# Reading the BolA Surface: What a Binder Meets There

How does a binder hold a surface that is greasy in one spot and charged in the next? This site on BolA, a DNA-binding transcriptional regulator from Pseudomonadota, poses that problem. Leucines, an isoleucine and prolines offer nonpolar footing, while arginines and glutamates close by call for matched charge, and exposed backbone offers hydrogen bonds. The binder is an antibody Fv, with a heavy chain (VH) and a light chain (VL). Every structure and every outcome here is a computer prediction; none has been measured.

The target sequence is: MSAADTRPERIRERLIATFSPAVCLVEDESALHAGHAGAASGGGHYRIRLVSNLFEGKNRLNRHRLVYDCLSDLMQQEIHALAIVALAPSEATN

The starting design, VH then VL, is: VH: EVQLLESGPELVRLGASVKVSCKASGYTFTRLGMYWVKQSHGKSLEWIGYINDRVGFISYNQKFKGKATLTVDKSSSTAFMHLNSLTSEDSAVYYCARYAVKGRSGESEFYWGQGTSVTVSS VL: DIVMTQAAPSVPVTPGESVSISCRSSKSIVLDGGVTLLYWFLQRPGQSPQLLIYRASKRHSGVPDRFSGSGSGTAFTLRISKVEAEDVGVYYCMQSMSTPLTFGGGTKLDVK

Modelled complex:
């Protein structure tokens, strides 16, 4: 498999090992941002939904920083952009 | 497969300190997330806290703030729990535990150490 | 804190019969989309806890299908059909909805 084919699962595995989440969804949105004529930098666009009790008591900026830190080596070459929803379980109820 | 090996039994004096270790094997070292759980004799399990050295995150049960200090040594893949100012109430079995998710099914797993008995003598 | 209550400290059982163990949470532990953050553990005498059921109803790999979990919201049940001698121990429920993570008081399976 190429690196791009395994990247969503590698991101997911990293997030699970770090945050022990109840919910971890990783979506590759690169096709939505690529355009017909443009070449990307070689990195992808990902949407992450992460529900973990480790986010309790943390504001959005702090939570996003934790996710970026978790993925920092990937952010250099493999991830061009992240859209992050990071919630405590109490925030992910109806 | 993850294996968690805790340090051996401790008999310690009232007012002293003890450091319990939990060595992880079966995965690449640098991302050690570890839960700690207390079980007093004949009583239920109590969550002490969680530490993750990849993102420098520590979370304590408020009940154990000031009593327990969690650390990780990355070079040895070992998590530590330090208990200070020991009283008879601290006599218990202490477990380290790690949560994992397996395969595409998203199956949850909890890997537990064998437990470390701490006995505080008066 | 979310309080987890197992009202029965022990449940008598005759080998070969079925038993149910109850657990209640003081608040809902269900996420949107129906994910229930409830776990069941068995602690056999002299051993560490082991996971039986995750997300209220999913059996952990290697757990016999005579173990099943059910319930929603705040009320949960672990059922053991055709109890065997190896099922002796204390059963704990746990929630991971909020910190601190909390366990029920335990229910000992008391073999006659």
């Amino acid at each position: 498999m190429s690196a791009a084919d395994t990247r969503p699962e590698r991101i997911r595995e990293r997030l699970i090992a770090t945050f022990s989440p109840a919910v971890c969804l990783v979506e590759d949105e690169s096709a939505l941002h690529a355009g017909h004529a443009g070449a990307a930098s070689g990195g992808g666009h990902y949407r992450i939904r992460l529900v973990s009790n480790l986010f309790e008591g943390k504001n959005r900026l702090n939570r996003h920083r934790l996710v970026y830190d978790c993925l920092s080596d990937l952010m250099q070459q493999e991830i061009h952009a992240l859209a992050i929803v990071a919630l405590a379980p109490s925030e992910a109820t109806n | 497969e993850v294996q968690l090996l805790e340090s051996g039994p401790e008999l310690v004096r009232l007012g002293a300190s003890v450091k319990v270790s939990c060595k992880a094997s079966g995965y690449t070292f640098t991302r050690l997330g570890m839960y700690w759980v207390k079980q007093s004799h004949g009583k239920s399990l109590e969550w002490i806290g969680y530490i993750n050295d990849r993102v420098g995150f520590i979370s304590y049960n408020q009940k154990f703030k000031g009593k327990a200090t969690l650390t990780v040594d990355k070079s040895s893949s070992t998590a530590f729990m330090h208990l200070n100012s020991l009283t008879s109430e601290d006599s218990a079995v202490y477990y380290c535990a790690r949560y994992a998710v397996k395969g595409r099914s998203g199956e949850s797993e909890f890997y537990w150490g064998q437990g470390t008995s701490v006995t505080v003598s008066s | 804190d979310i309080v987890m209550t197992q009202a029965a400290p022990s449940v008598p059982v005759t080998p070969g019969e079925s038993v149910s163990i109850s657990c209640r949470s003081s608040k809902s532990i269900v996420l949107d989309g129906g994910v229930t953050l409830l776990y069941w553990f068995l602690q056999r005498p002299g051993q560490s806890p082991q996971l039986l059921i995750y997300r209220a109803s999913k059996r952990h790999s290697g757990v016999p299908d005579r173990f099943s979990g059910s319930g929603s919201g705040t009320a949960f049940t672990l059922r053991i059909s055709k109890v065997e001698a190896e099922d002796v121990g204390v059963y704990y429920c746990m929630q991971s909805m909020s910190t601190p993570l909390t366990f029920g008081g335990g229910t000992k399976l008391d073999v006659k």

Residues are numbered sequentially along each chain. Each candidate is compared with the running best, which at first is the starting design.

## The Leu54 contact and the light-chain loops

In CDR-H2, VH Tyr50 rests against the target's Leu54. In CDR-L3, VL Thr99 touches the target's Asn53 and Glu56 and hydrogen-bonds to Glu56 through both backbone and side chain. Would you expect VH Y50L with VL T99R to destabilise the binder–target complex?

Yes, the complex is predicted to be heavily destabilised, and the running best stays. The model finds no trustworthy placement for either new residue. Arg99 could in principle attract Glu56, so charge alone doesn't explain the loss; its much greater size may be what the spot cannot absorb.

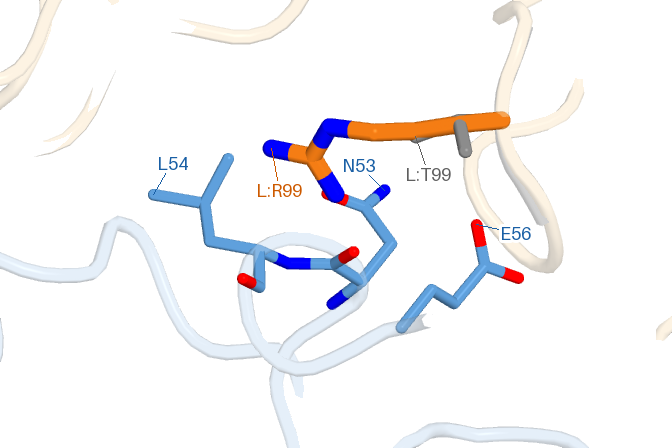
VL T99R laid onto the earlier design's pose, with the old side chain in gray, the new one in orange and the target's Asn53, Leu54 and Glu56 in blue. In every panel, a dashed line is a polar contact in that particular model; the text follows the consensus of the predictions, so the two can differ.

VH Asn52, also in CDR-H2, lies against the target's Thr18 and hydrogen-bonds to its backbone. VL Asp32, in CDR-L1, forms a salt bridge with the target's Arg49, pairs backbone to backbone with Ala92, and touches Ala92 and Thr93. I was wondering whether you might tell me if VH N52Y with VL D32S makes this a weaker binder of the target.

Yes, a far weaker one by prediction, so the edits are dropped. Neither new side chain can be placed with confidence. A likely contributor is that serine carries no charge and cannot replace aspartate's salt bridge to Arg49.

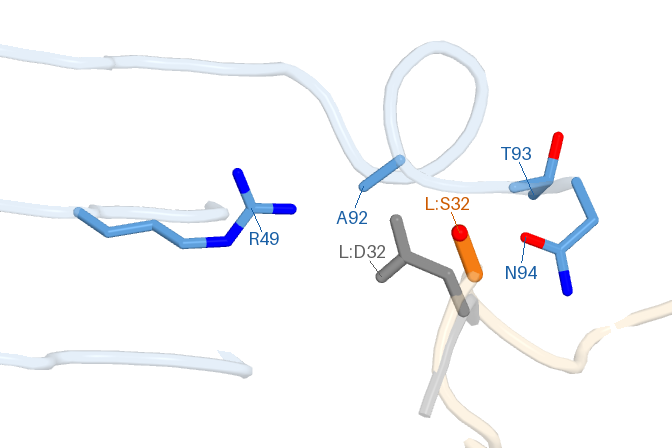
VL D32S laid onto the earlier design's pose, near the target's Arg49, Ala92, Thr93 and Asn94.

Two more CDR-L1 residues come next: VL Val30, which only grazes the target's Thr93, and VL Leu37, which sits against Ala22 and Pro89. Would VL V30I/L37R strengthen how the binder grips the target?

No, the grip is predicted to weaken greatly, and the running best is unchanged. The new residues have no dependable modelled position. Arginine probably suits position 37 poorly, since it brings a charge to a nonpolar contact.

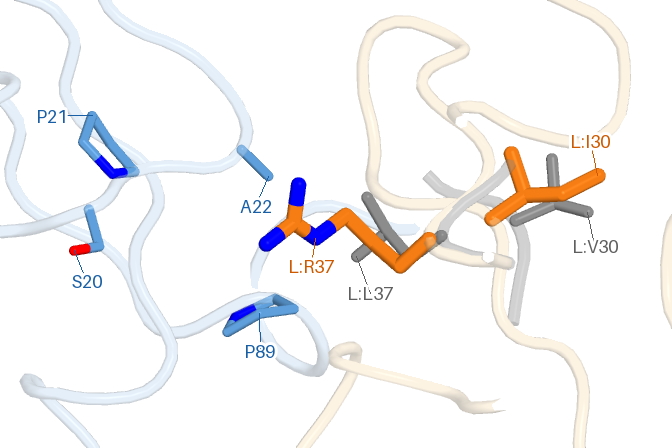
VL L37R and V30I laid onto the earlier design's pose, near the target's Ser20, Pro21, Ala22 and Pro89.

## The heavy-chain centre, around Ser20 and Thr18

VH Arg54 in CDR-H2 contacts the target's Arg14 and Thr18, with its like charge close to Arg14, and hydrogen-bonds to the backbone of Cys70. VH Tyr99 in CDR-H3 lies on Ser20, and VL Ser98 in CDR-L3 skims Asn53 and Glu56. Is the combination of VH R54F/Y99E and VL S98G expected to increase affinity for the target?

No; a large decrease is expected, and nothing is carried forward. None of the three replacements settles into a believable pose. Glutamate at position 99 gives up the aromatic ring beside Ser20, which may account for part of the loss, but the edits were not separated.

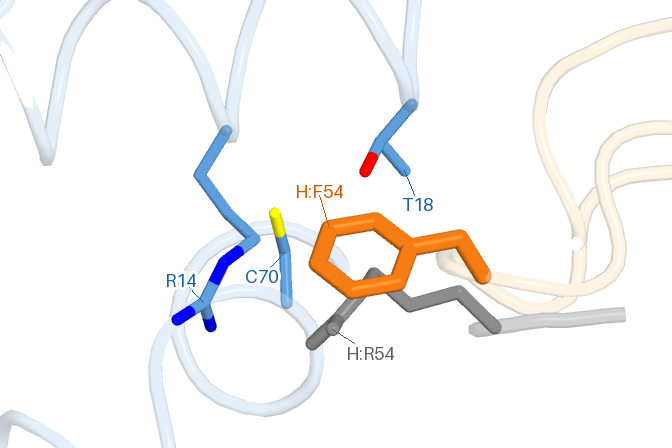
VH R54F laid onto the earlier design's pose, near the target's Arg14, Thr18 and Cys70.

VH Tyr35 in CDR-H1 hydrogen-bonds to the target's Ser20. VL Leu37 still covers Ala22 and Pro89, and VL Thr99 still holds Glu56 and touches Asn53. Would you expect VH Y35D with VL L37V/T99K to destabilise the complex?

Yes, strong destabilisation is predicted, and the running best stands. The interface around the new residues is left unresolved. Aspartate is much smaller than tyrosine and has no ring, so it probably cannot fill the same space.

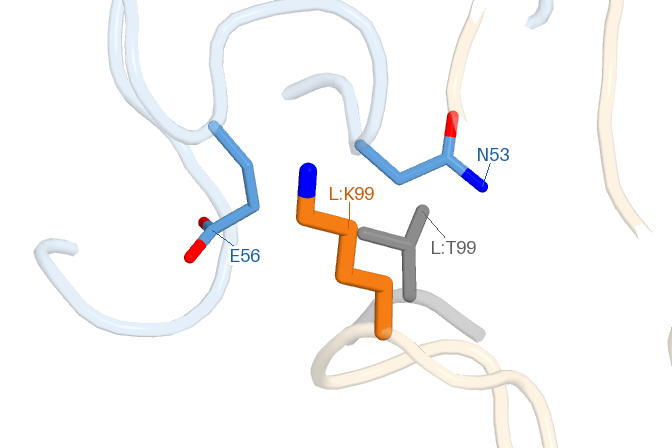
VL T99K near the target's Asn53 and Glu56.

In CDR-H2, VH Tyr50 rests on the target's Leu54, while VH Phe57 covers both Leu54 and Lys58. I was wondering whether you might tell me if VH Y50E/F57Y makes this a weaker binder.

Yes, much weaker by prediction, so both edits are set aside. The model cannot say with any assurance where either residue goes. Glutamate at position 50, like the leucine tried earlier, lacks tyrosine's aromatic ring, a plausible reason for the loss.

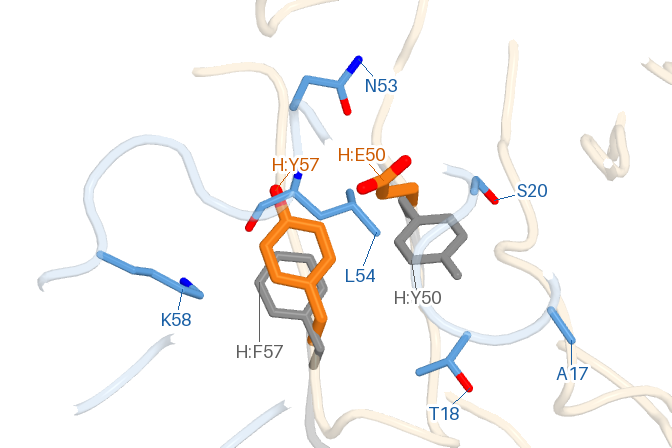
VH Y50E and F57Y laid onto the earlier design's pose, near the target's Ala17, Thr18, Ser20, Asn53, Leu54 and Lys58.

## The charged helix end and the light-chain pocket

VH Gly103 in CDR-H3 just reaches the target's Arg12. VL Thr99 has the Asn53 and Glu56 contacts already described. Would VH G103S with VL T99N strengthen the binder's grip on the target?

Yes, binding is predicted to strengthen, and this candidate becomes the running best. Ser103 now hydrogen-bonds to Arg12 through its backbone and touches Glu13. Asn99 keeps contact with Glu56 but loses the hydrogen bonds there. VH Val101 also reaches Ser20, while VH Val55 lets go of Thr18. A small polar serine plausibly suits these charged neighbours, though the two edits came together.

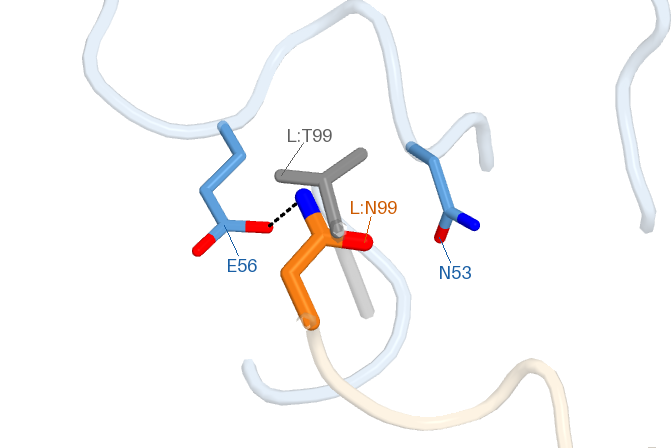
VL T99N near the target's Asn53 and Glu56.

In the new running best, VH Tyr99 lies on the target's Ser20, VL Leu37 on Pro89, and VL Ser96 in CDR-L3 makes a backbone hydrogen bond to Asn53. Is VH Y99K with VL L37W/S96W expected to increase affinity?

No; a large decrease is expected, and the running best is kept. No clear arrangement emerges for the new side chains. Tryptophan is far bulkier than leucine or serine, so crowding is a reasonable suspicion.

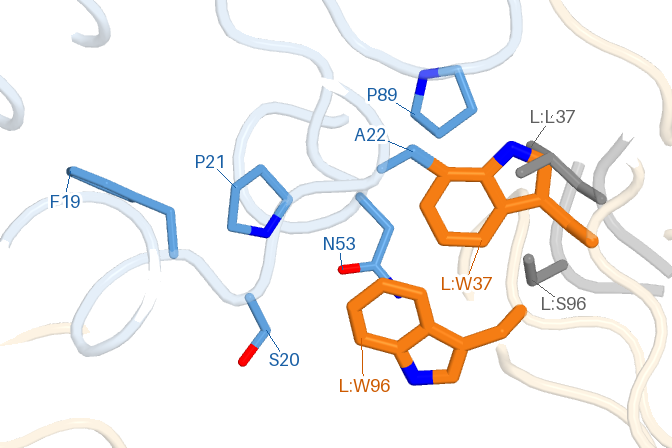
VL L37W and S96W near the target's Phe19, Ser20, Pro21, Ala22, Asn53 and Pro89.

VH Leu32 in CDR-H1 has no steady target contact, and VH Arg54 hydrogen-bonds to and touches the target's Thr18. VL Asp32 bridges to Arg49, pairs with the backbone of Ala92, and touches Ala92, Thr93 and Asn94; VL Val35 brushes Ala22 and Val23. Would you expect VH L32H/R54F with VL D32E/V35I to destabilise the complex?

No, the complex is predicted to be stabilised, and all four edits are carried forward. VH His32 meets Ala17 and Phe54 meets Cys70. VL Glu32 keeps both the salt bridge and the backbone pairing, and Ile35 still brushes Val23. Elsewhere, VH Arg31 now touches Arg14, while VL Leu31 loses Val51. Glutamate has the same charge as aspartate, which probably explains why the Arg49 bridge survives. R54F also appeared in a failed candidate, so its own effect is unclear.

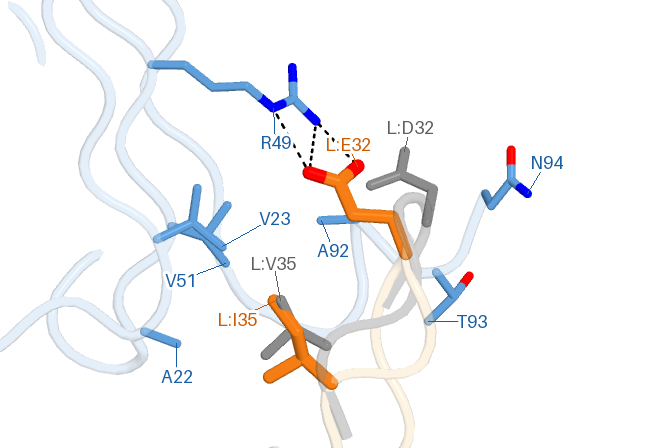
VL D32E and V35I near the target's Ala22, Val23, Arg49, Val51, Ala92, Thr93 and Asn94.

## The first heavy-chain loop and the Leu54–Leu66 patch

Three CDR-H1 residues are edited here. VH Arg31 lies against the target's Arg14 despite their like charges, VH His32 touches Ala17, and VH Tyr35 barely meets Leu54. I was wondering whether you might tell me if VH R31Y/H32I/Y35N makes this a weaker binder.

Yes, far weaker by prediction, and the running best remains. The new loop has no reliable modelled position. Removing a like-charge pairing might have seemed helpful, but asparagine at position 35, like the earlier aspartate, is smaller than tyrosine and lacks its ring, which may matter more.

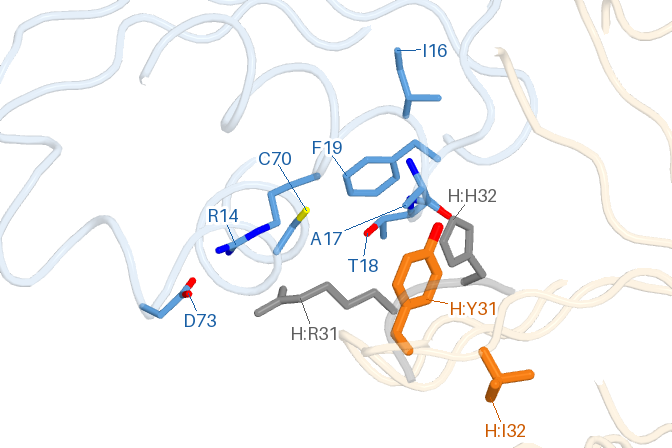
VH R31Y and H32I laid onto the earlier design's pose, near the target's Arg14, Ile16, Ala17, Thr18, Phe19, Cys70 and Asp73.

VH Phe57 now covers the target's Leu54, Lys58 and Leu66. VH Tyr99 stays on Ser20, and VL Ser98 hydrogen-bonds to Glu56. Would VH F57R/Y99F with VL S98H strengthen the grip?

No, the grip is predicted to loosen severely, and the edits are discarded. The modelled contacts dissolve into uncertainty. Arginine at position 57 likely fits badly, as it puts a positive charge near Lys58 and between leucines.

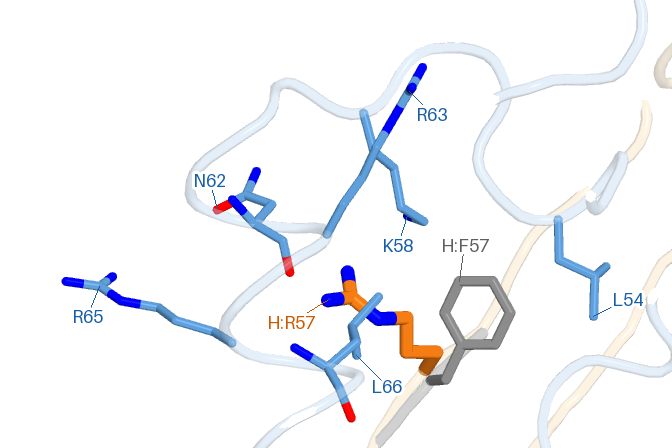
VH F57R laid onto the earlier design's pose, near the target's Leu54, Lys58, Asn62, Arg63, Arg65 and Leu66.

VH Val101 in CDR-H3 touches the target's Ile16, and VL Leu31 in CDR-L1 touches Pro89. Is VH V101I with VL L31I expected to increase affinity?

Yes, an increase is expected, and both edits join the running best. VH Ile101 reaches Ser20 and Pro21 as well as Ile16. VL Ile31 keeps Pro89, and VL Glu32 gains Val23. Isoleucine is slightly larger than valine, which fits the wider contact at position 101.

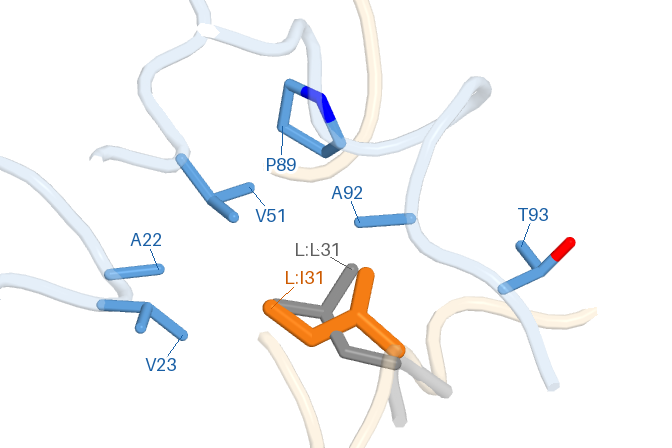
VL L31I near the target's Ala22, Val23, Val51, Pro89, Ala92 and Thr93.

## Ser20, Pro89 and the edges of the third heavy-chain loop

VH Tyr99 lies on the target's Ser20 and VL Leu37 on Pro89. Would you expect VH Y99P with VL L37G to destabilise the complex?

Yes, destabilisation is predicted, so the running best holds. Pro99 hardly reaches Ser20, and Gly37 has no steady contact. There are gains: VH Ser103 hydrogen-bonds to Glu13, VL Ile31 meets Val51, and VL Met97 meets Ala22. They seem not to make up for the side-chain bulk lost at both edited positions.

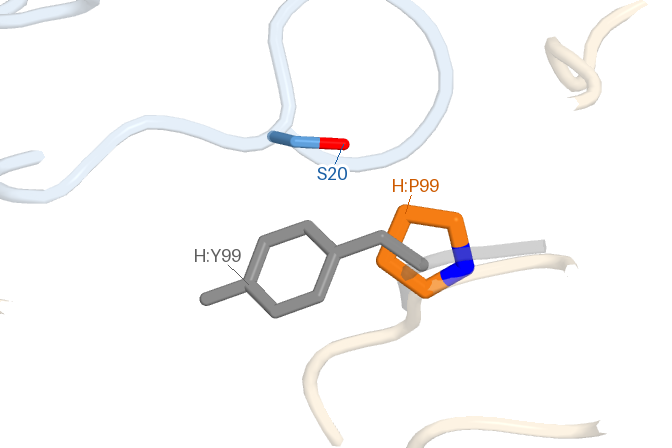
VH Y99P near the target's Ser20.

VH Val55 in CDR-H2 touches the target's Thr18, Leu66 and Cys70, with VH Tyr99 and VL Leu37 placed as before. I was wondering whether you might tell me if VH V55L/Y99F with VL L37F makes this a weaker binder.

Yes, much weaker by prediction, and the edits go no further. Yet many contacts persist: Leu55 meets Thr18, Phe19 and Leu66, Phe99 stays on Ser20, and Phe37 covers Ala22 and Pro89. VL Ile31 gains Ala92, while VL Glu32 loses Val23. VH Asn52 also loses its hydrogen bond to the backbone of Thr18, which may contribute, but the contacts don't fully explain so large a drop.

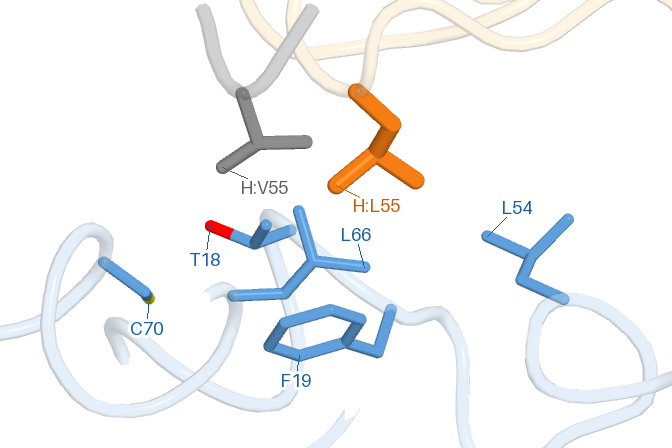
VH V55L near the target's Thr18, Phe19, Leu54, Leu66 and Cys70.

VH Gly33 in CDR-H1 and VH Glu109 and Phe110 in CDR-H3 have no steady target contact. Would VH G33S/E109T/F110W strengthen the grip?

Yes, stronger binding is predicted, and all three edits are carried forward. Ser33 only skims Leu54, and Thr109 and Trp110 still make no steady contact. The changes appear nearby: VH Arg31 hydrogen-bonds to Thr18, Asn52 touches Leu54, and Val55 touches Phe19, while VL Asn99 loses a hydrogen bond to Asn53. The benefit may therefore be indirect, and the contacts don't show which edit brings it.

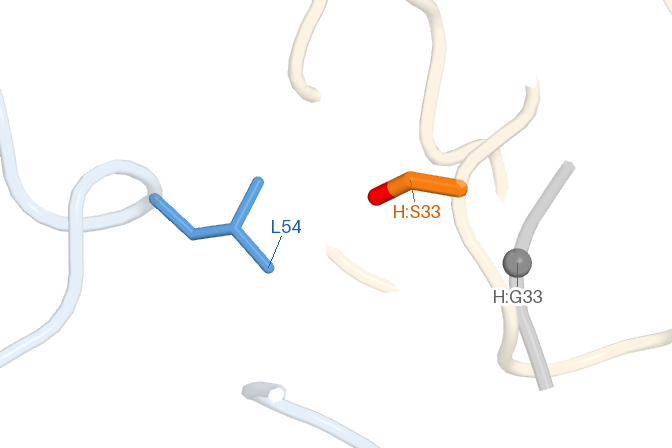
VH G33S near the target's Leu54.

VH Ala100 and Gly106 in CDR-H3 and VL Leu101 in CDR-L3 also lack steady target contacts. Is VH A100D/G106D with VL L101F expected to increase affinity?

No; no real change is expected, so the running best is retained. Asp106 does form a salt bridge with the target's Arg12, and VL Phe101 touches Asn53, while Asp100 makes no steady contact. The contacts don't show why these additions bring no gain; some cost elsewhere may offset them.

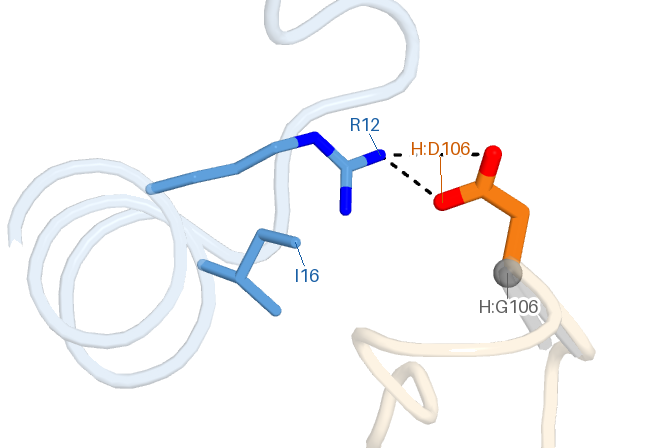
VH G106D near the target's Arg12 and Ile16.

The overall best is thus the candidate that added VH G33S/E109T/F110W, predicted to be far better than the starting design. Its sequence, VH then VL, is: VH: EVQLLESGPELVRLGASVKVSCKASGYTFTRHSMYWVKQSHGKSLEWIGYINDFVGFISYNQKFKGKATLTVDKSSSTAFMHLNSLTSEDSAVYYCARYAIKSRSGESTWYWGQGTSVTVSS VL: DIVMTQAAPSVPVTPGESVSISCRSSKSIVIEGGITLLYWFLQRPGQSPQLLIYRASKRHSGVPDRFSGSGSGTAFTLRISKVEAEDVGVYYCMQSMSNPLTFGGGTKLDVK

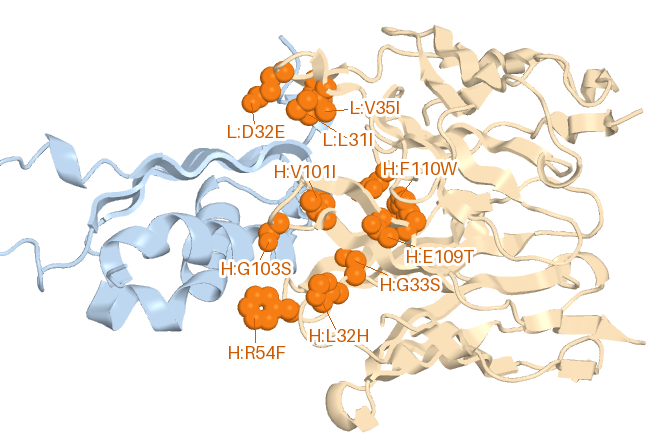
The whole final complex, with the target in pale blue, the binder in pale orange and the side chains that differ from the start as orange spheres.

## What this target wants from a binder

The predictions favor aromatic side chains at the heavy chain's centre: Tyr50 and Phe57 over Leu54, and Tyr99 on Ser20. Every replacement tried at these positions fell, including the close swaps F57Y and Y99F, though always alongside other edits. Tyr35 also seems best kept, as both smaller polar replacements fell in mixed company.

Around them, modest nonpolar side chains do well. VH Ile101 covers Ile16, Ser20 and Pro21, and VH Val55 sits among Phe19, Leu54 and Leu66. VL Leu37 belongs against Pro89: charged, smaller and bulkier replacements all fared worse, again never alone.

Charge needs matching. VL position 32 favors an acid facing Arg49; glutamate was carried forward, while uncharged serine was in a candidate that fell. Near Glu56, VL position 99 accepts compact, polar asparagine, whereas long, positive arginine and lysine were both in failed candidates. Ser103 suits the Arg12 and Glu13 end of the helix, but a further salt bridge to Arg12 brought no predicted gain.

What to avoid, then, is charge set against the leucines or Pro89, tryptophan in the tight light-chain positions, and the loss of the central rings. VH position 54 remains open: phenylalanine appeared in both a failed and a successful candidate. Since most edits came in groups, these are leanings to test one at a time.